# Reshaping a nanobody against a carboxypeptidase-like regulatory domain

Target, a carboxypeptidase-like regulatory domain-containing protein from Burkholderiales: MHNYPMVLTFVGKTGNRNQYLSDVPVTITDVNGNTVLETRSDGPFMLVSLPNGHYTVSVSYKGQAEHRTVNISNAAHARQMFVWSM

Starting nanobody: QVQLQESGGGLVQAGGSLRLSCAASGRTISDYSMGWFRQAPGKEREFVAAIINIGDETYDADSVKGRFAISRDNAKNTVYLQMNSLKPEDTAVYYCAAQRITRAGRGGRSRYYWGQGTQVTVSS

Co-folded model of the target and the binder:
């Protein structure tokens, strides 16, 4: 049984252009509120390997936080794009 | 530590093509997501393309979509960037980058490891 990584993408919008961001803190918690990952991404993509289940992904950039619930399963790998107005 | 060395840069006329190579050593690229970034004079380093080490899924920046293609050859431990329909705006130093898959657990950083860069100059 292979788990696909979840792909997190961090993007800033400036007018009509997208810019890929760096230095983004990331926290992932399970359904019980336990932290399963707490790290910082040096660049705009983070590939995360997690067991199947439900999680909350919390990210922030320049003081603006985003939260996203995700379900990790064998059906397809999860993709989560986080966008901040800049 | 993975070490990365780019090659294949040079001078090319607009509309032309180049293929960049990034040879990795010290680690196999199968444990890494690989990517290309570029930096023009006076600008911040920007993302160009990435390839995931599982399933060979690729991602492209909007500015190069349809013109550039990232690929890898695991037997040669090498990543490529095929650049077609080049424009003067593509002039930059191109850097190869590697990032490990992050596994469950606390702490640490999701670090990028960088090559030294190769110059691409597109003349009109």
């Amino acid at each position: 049984m292979h788990n696909y990584p979840m792909v997190l993408t961090f993007v800033g919008k400036t007018g009509n252009r997208n810019q890929y961001l760096s230095d983004v803190p990331v926290t992932i918690t399970d359904v019980n509120g336990n932290t399963v990952l707490e790290t910082r991404s040096d660049g705009p993509f983070m590939l995360v390997s997690l067991p199947n289940g439900h999680y909350t992904v919390s990210v922030s950039y320049k003081g603006q936080a985003e939260h996203r619930t995700v379900n990790i399963s064998n059906a397809a790998h999860a993709r989560q794009m986080f966008v901040w107005s800049m | 530590q993975v070490q990365l060395q780019e090659s294949g840069g040079g001078l090319v006329q607009a509309g032309g093509s180049l293929r960049l190579s990034c040879a990795a050593s010290g680690r196999t690229i199968s444990d890494y997501s690989m990517g290309w970034f570029r930096q023009a004079p006076g600008k911040e380093r920007e993302f160009v393309a990435a390839i995931i080490n599982i399933g060979d899924e690729t991602y492209d920046a909007d500015s190069v979509k349809g013109r550039f293609a990232i690929s890898r050859d695991n037997a040669k431990n090498t990543v490529y960037l095929q650049m077609n329909s080049l424009k003067p705006e593509d002039t930059a130093v191109y850097y190869c980058a590697a990032q490990r898959i992050t596994r469950a657990g606390r702490g640490g950083r999701s670090r990028y490891y960088w090559g030294q860069g190769t110059q691409v100059t597109v003349s009109s």

The site centres on the target's Arg40–Ser49 stretch, flanked by Tyr4, Pro5, Val7, Tyr20, His77 and Arg79. The nanobody's CDR3 runs along this stretch, while its CDR2 and framework cover neighbouring side chains. Residues are numbered sequentially along each chain, without an antibody numbering scheme.

All structures and binding outcomes here come from computed models of the complex, not from measurements.

## Ile101Glu and Tyr112Phe

In CDR3, Ile101 touches target Leu47 and Ser49, while Tyr112 lies along target Asp42–Pro44 and hydrogen-bonds to the Phe45 backbone. What happens with glutamate and phenylalanine?

Prediction: The design ranks lower than the start, which is kept, and its placement is uncertain. A charge beside Leu47 or the missing hydroxyl could be responsible.

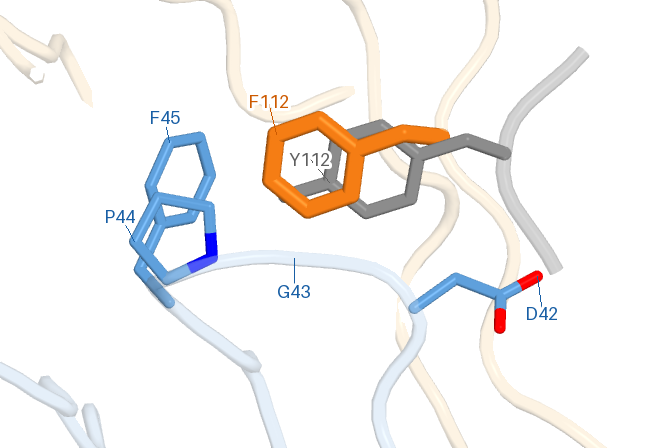
Tyr112Phe beside target Asp42–Phe45, with the old side chain gray, the new one orange and target residues blue. These views use one predicted model apiece and draw its polar contacts as dashes; the description keeps to bonds found in a majority of the models.

## Glu57Asp and Ser110Asp

Glu57 in CDR2 contacts target His77 and forms a salt bridge with Arg79. Ser110 in CDR3 touches target Ser41 and Met46, with backbone hydrogen bonds to Arg40 and Asp42. How do aspartates fare?

Prediction: Predicted binding is stronger, and both changes carry forward. Asp57 keeps the salt bridge but leaves His77. Asp110 retains Ser41 and Met46, trading the backbone pairing for a hydrogen bond to Asp42's backbone. Either shift could help.

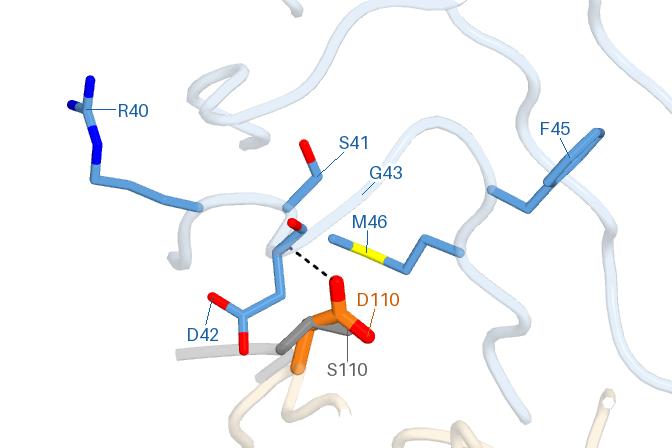
Ser110Asp near target Arg40, Ser41, Asp42 and Met46.

## Ile101Thr and Tyr112His

Ile101 now meets target Pro5, Leu47 and Ser49, and Tyr112 rests against target Asp42 and Gly43. What do smaller, more polar side chains do?

Prediction: The modelled interaction gets much weaker than in the best design so far, and both changes are dropped. No reliable arrangement emerges; either could remove useful packing.

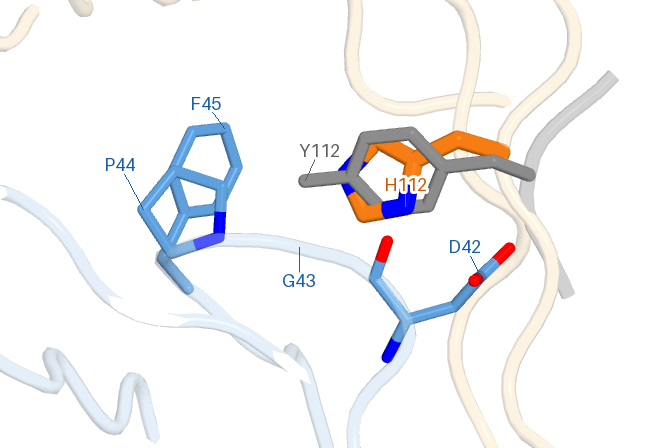
Tyr112His alongside target Asp42–Phe45.

## Tyr59Asn and Tyr112Gly

Tyr59 in CDR2 leans on target Phe45, and Tyr112 on target Asp42 and Gly43. What follows when both rings go?

Prediction: This variant ranks far lower and is discarded. Its position is unresolved, plausibly because asparagine and glycine cannot replace the broad aromatic surfaces.

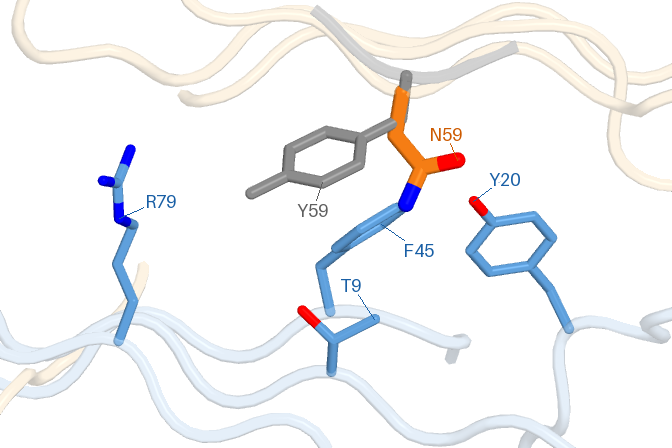
Tyr59Asn, laid onto the earlier design's pose, near target Tyr20, Phe45 and Arg79.

## Gly55Phe and Thr102Ile

Gly55 in CDR2 has no lasting target contact. Thr102 in CDR3 touches target Leu37 and pairs with the backbone of Leu47 and Ser49. What does hydrophobic bulk do here?

Prediction: Predicted binding is improved, and both changes stay. Phe55 reaches target Tyr4, Pro5, Val7 and His77, while Ile102 meets Met46 and preserves the backbone pairing. Burying more nonpolar surface probably helps, though neither change is isolated.

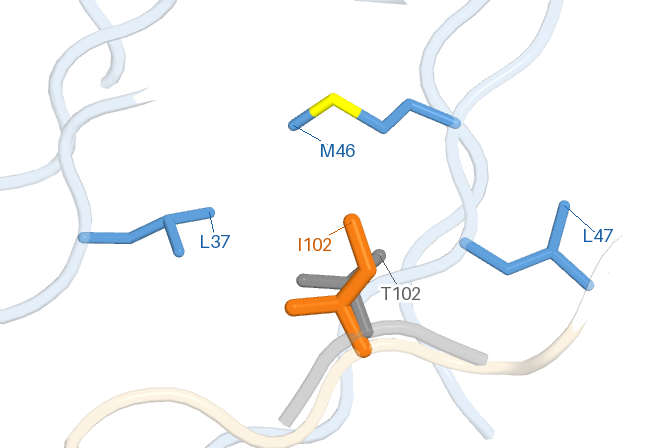
Thr102Ile among target Leu37, Met46 and Leu47.

## Ile54Val and Gln99Thr

Ile54 in CDR2 touches target Tyr4 and Pro5, and Gln99 in CDR3 hydrogen-bonds to the backbone of target Phe45. What if both are shortened?

Prediction: The pair ranks higher and joins the best design so far. Val54 keeps Pro5, and Thr99 only grazes Phe45 and Leu47. Nanobody Ile52 regains target Val7 and Tyr112 regains its Phe45 hydrogen bond, so the smaller residues may let others settle.

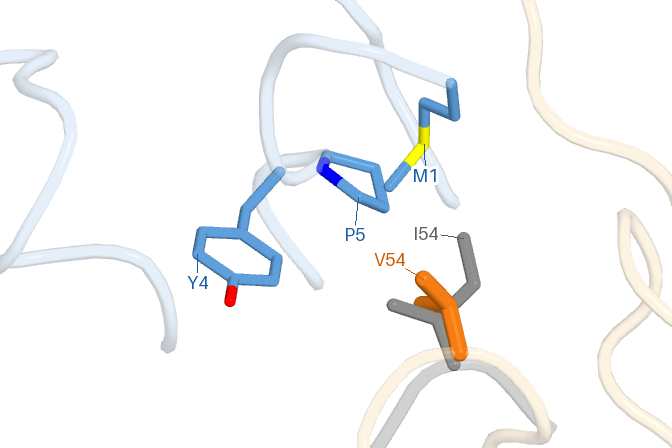
Ile54Val beside target Met1, Tyr4 and Pro5.

## Thr28Ser and Arg111Ala

Thr28 in CDR1 makes no consistent target contact, and Arg111 in CDR3 only brushes target Asp42. Does trimming them matter?

Prediction: Predicted binding is essentially unchanged, and neither is adopted. Ser28 stays clear and Ala111 still brushes Asp42, suggesting both positions are peripheral.

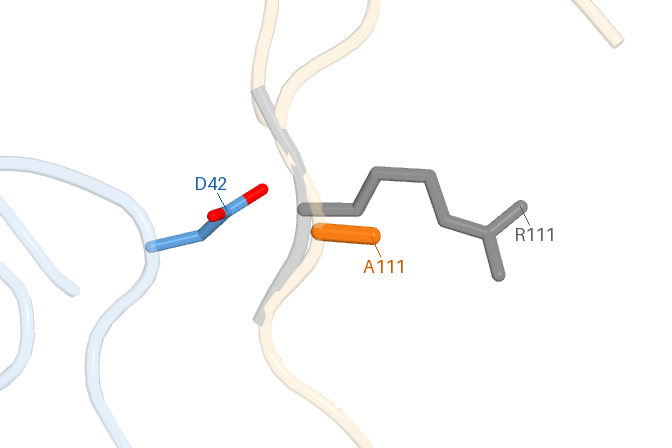
Arg111Ala next to target Asp42.

## Asn53Ser and Arg111Ala

Asn53 in CDR2 has no stable hold on the target, and Arg111 skims target Asp42. How does this pairing compare?

Prediction: It ranks about level with the best design so far, which stands. Ser53 finds no partner and Ala111 remains marginal, so little is apparently gained or lost.

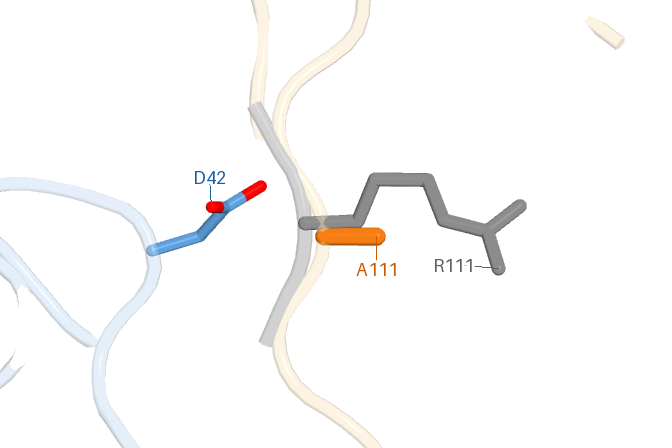
Arg111Ala with target Asp42 nearby.

## Asp110Gly and Tyr112Lys

Asp110 touches target Ser41 and Met46, Tyr112 covers target Asp42–Pro44, and both hydrogen-bond to the target's backbone. What do glycine and lysine bring?

Prediction: Predicted binding is much weaker, and the pair is rejected. No dependable pose is found. Glycine may loosen the loop, and lysine lacks a flat face to lay against the target.

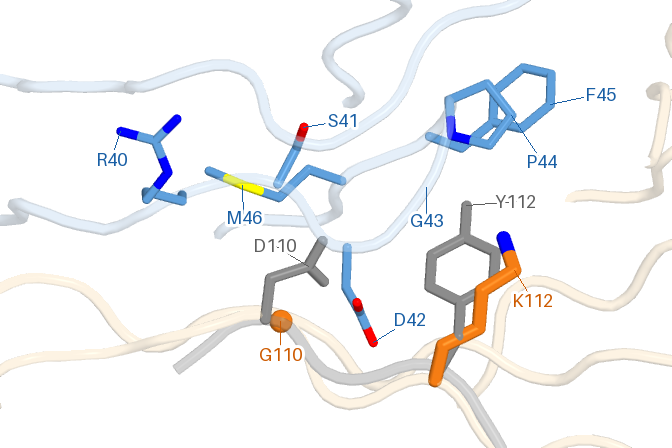
Asp110Gly and Tyr112Lys, laid onto the earlier design's pose, along target Arg40–Met46.

## Ile52Pro and Asp110Ala

Ile52 in CDR2 contacts target Val7 and Leu47, while Asp110 sits against target Ser41 and Met46 and bonds to Asp42's backbone. How do proline and alanine fare?

Prediction: Predicted binding is sharply reduced, so neither is kept. The nanobody shifts and Pro52 loses steady contact, although Ala110 keeps its packing and pairs with the Arg40 and Asp42 backbone. Proline may distort CDR2, but the loss of aspartate could also contribute.

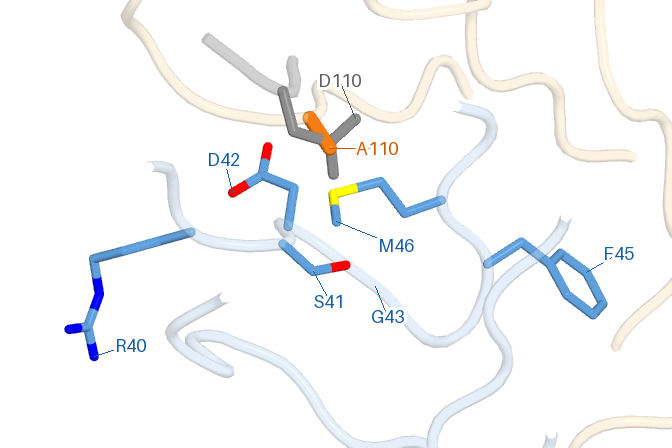
Asp110Ala near target Arg40, Ser41, Asp42 and Met46.

## Asp110Glu and Tyr112Ser

Asp110 and Tyr112 together grip target Ser41–Met46. What happens if the acid grows longer and the ring becomes a serine?

Prediction: The design ranks far lower and is set aside. Its docking is uncertain. Serine's hydroxyl probably cannot reach as far as tyrosine's, and glutamate may fit poorly near the acidic Asp42.

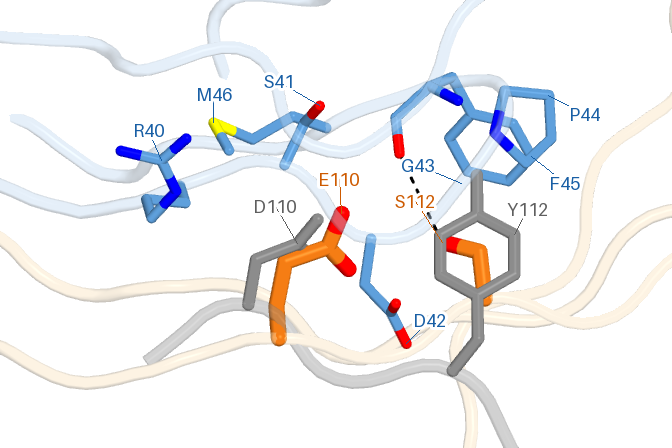
Asp110Glu and Tyr112Ser along target Arg40–Met46.

## Ser33Thr and Gly105Ala

Ser33 in CDR1 touches target Leu47, and Gly105 in CDR3 makes a backbone hydrogen bond with target Val36. What does an extra methyl group on each do?

Prediction: The modelled interaction gets weaker, and both changes are dropped. Thr33 only grazes Leu47, and Ala105 loses the Val36 bond. The loop may need a backbone shape that glycine adopts more easily.

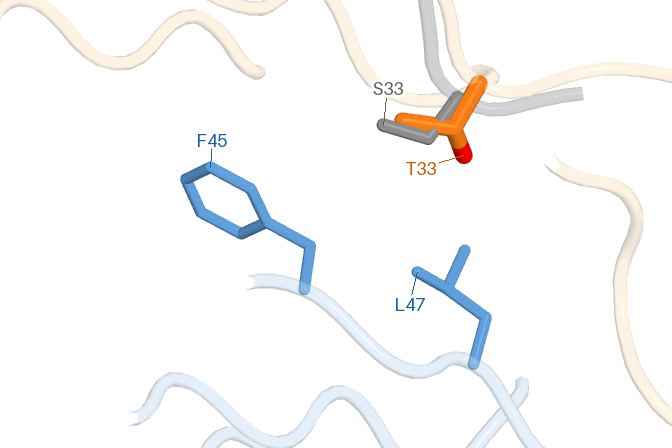
Ser33Thr beside target Phe45 and Leu47.

## Arg103Tyr and Tyr112Phe

Arg103 in CDR3 lightly touches target Ser49, while Tyr112 spans target Asp42–Pro44 and bonds to Phe45's backbone. What is the effect of tyrosine and phenylalanine?

Prediction: Predicted binding is far weaker, and neither carries forward. Tyr103 rests on Ser49, and Phe112 covers Asp42–Phe45 without the Phe45 hydrogen bond. Nanobody Phe47, Phe55 and Tyr59 also lose contacts. The hydroxyl may help align the interface, though Tyr103 could share the blame.

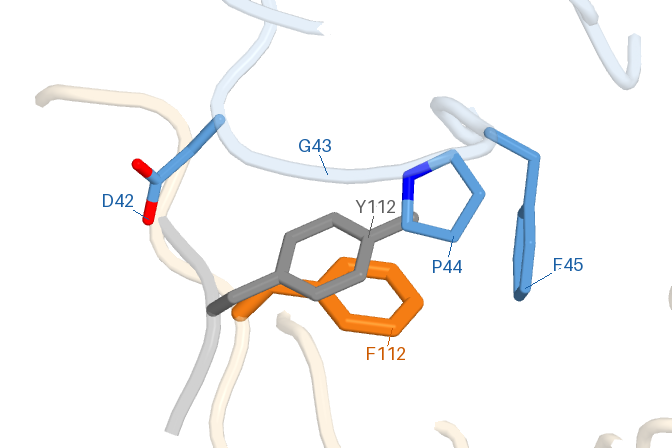
Tyr112Phe against target Asp42–Phe45.

## Arg111Ala

Arg111 has only glancing contact with target Asp42. What does alanine do on its own?

Prediction: The ranking hardly moves, and arginine stays. Ala111 makes the same faint contact, suggesting that the opposite charges contribute little here.

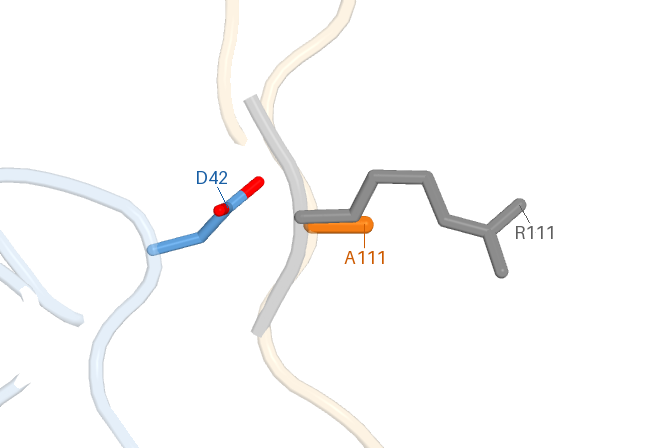
Arg111Ala by target Asp42.

## Tyr59Trp and Asp110Ser

Tyr59 meets target Phe45, while Asp110 touches target Ser41 and Met46 and bonds to Asp42's backbone. How does a larger ring fare alongside the original serine?

Prediction: The variant ranks lower and is not retained. Trp59 adds contact with target Arg79, while Ser110 keeps its packing but lacks the hydrogen bond. That loss, or the bulkier ring, may explain the decline.

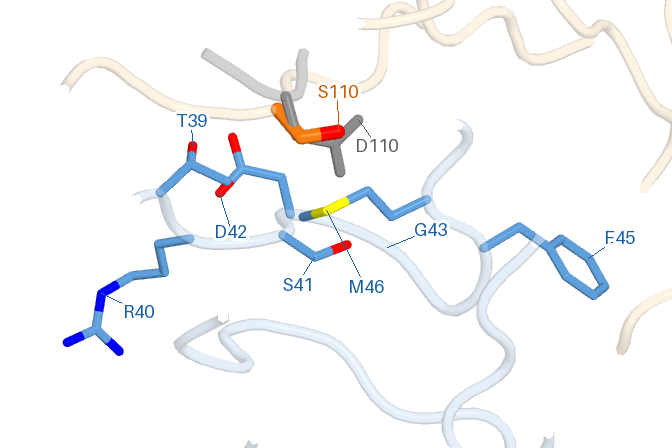
Asp110Ser near target Ser41, Asp42 and Met46.

## Ala50Ser and Arg111Ile

Ala50 in CDR2 sits against target Phe45, and Arg111 grazes target Asp42. What if the first turns polar and the second hydrophobic?

Prediction: Predicted binding is about the same, leaving the best design so far in place. Ser50 still touches Phe45, probably because it remains small, and Ile111 stays at the margin.

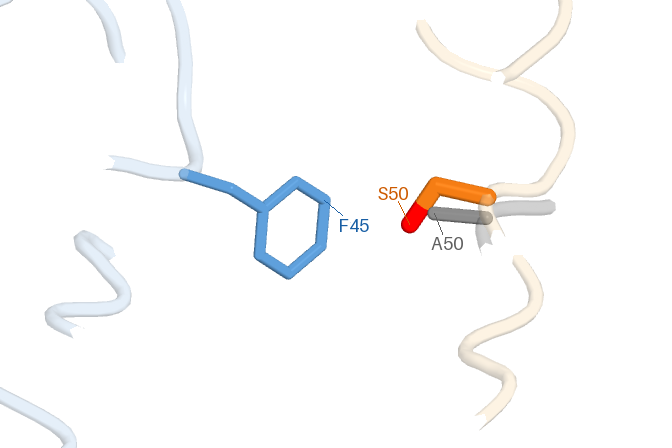
Ala50Ser facing target Phe45.

## Ile102Val and Tyr112Asp

Ile102 touches target Met46 and pairs with the Leu47 and Ser49 backbone, while Tyr112 lines target Asp42–Phe45. What do valine and aspartate do?

Prediction: The modelled interaction gets much weaker, and the pair is discarded. The complex cannot be placed reliably. Aspartate removes the ring and may repel Asp42; valine's share is unknown.

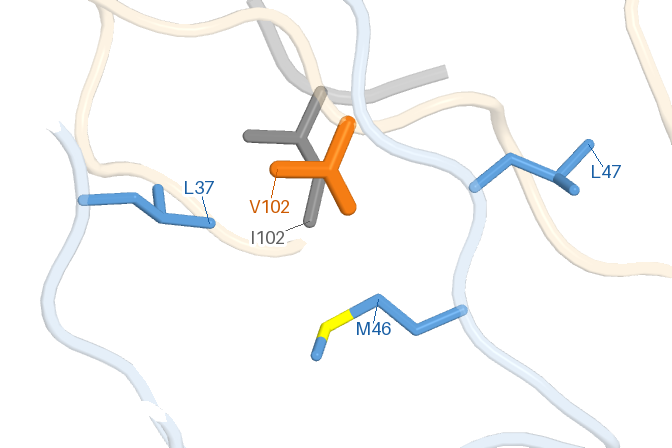
Ile102Val among target Leu37, Met46 and Leu47.

## Ile101Gln

Ile101 contacts target Pro5, Leu47 and Ser49. How does a neutral polar side chain fare?

Prediction: Predicted binding is stronger, and the change is kept. Gln101 retains Pro5 and Leu47, and neighbouring Ile102 gains target Leu37 and Val48, although Ile52 and Phe55 lose some contacts. A side chain unbranched near the backbone may let CDR3 settle. The earlier glutamate is similarly shaped, but is charged and came with Tyr112Phe.

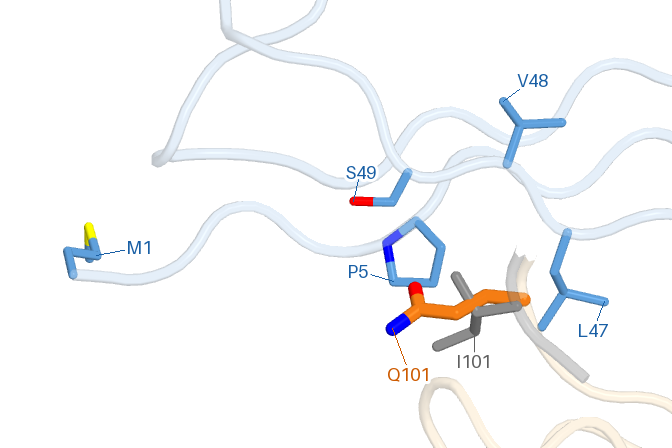
Ile101Gln near target Pro5, Leu47, Val48 and Ser49.

## The resulting nanobody

The best design overall carries Ile54Val, Gly55Phe, Glu57Asp, Gln99Thr, Ile101Gln, Thr102Ile and Ser110Asp. It ranks far higher than the start, with a confidently predicted interface.

Final sequence: QVQLQESGGGLVQAGGSLRLSCAASGRTISDYSMGWFRQAPGKEREFVAAIINVFDDTYDADSVKGRFAISRDNAKNTVYLQMNSLKPEDTAVYYCAATRQIRAGRGGRDRYYWGQGTQVTVSS

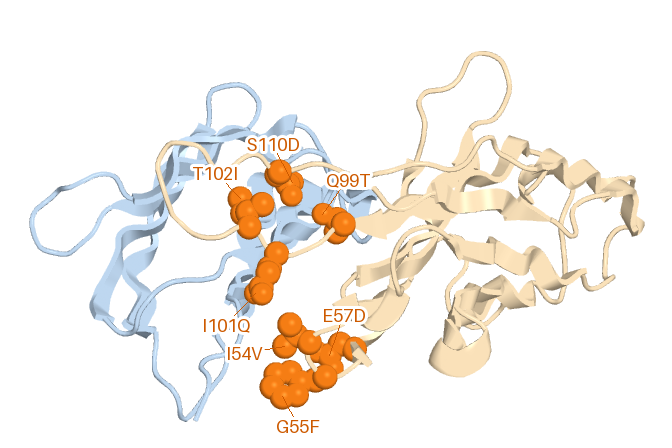
The final complex, with the target pale blue, the nanobody pale orange and changed side chains as orange spheres.

## What this target wants from a binder

The predictions favor a CDR3 that hydrogen-bonds to the target's backbone: Ile102 and Ala104 along Leu47 and Ser49, Gly105 at Val36, and Asp110 and Tyr112 around Asp42–Phe45. Tyrosine at 112 is the clearest preference. Every variant replacing it ranks lower, as does every variant replacing Asp110, though each includes a second change. Position 101 suits neutral glutamine, and 102 takes a hydrophobic side chain facing target Leu37 and Val48.

The favored design also surrounds target Phe45 with nanobody Phe47, a small residue at 50, Ile52 and Tyr59. Val54 and Phe55 cover the target's Tyr4–Pro5 patch, and an acid at 57 pairs with target Arg79.

Nanobody positions 28, 53 and 111 appear to tolerate the substitutions tried. The predictions argue against losing the ring or hydroxyl at 112 and, more tentatively, against proline at 52, a negative charge at 101, or extra bulk at 33, 59 and 105.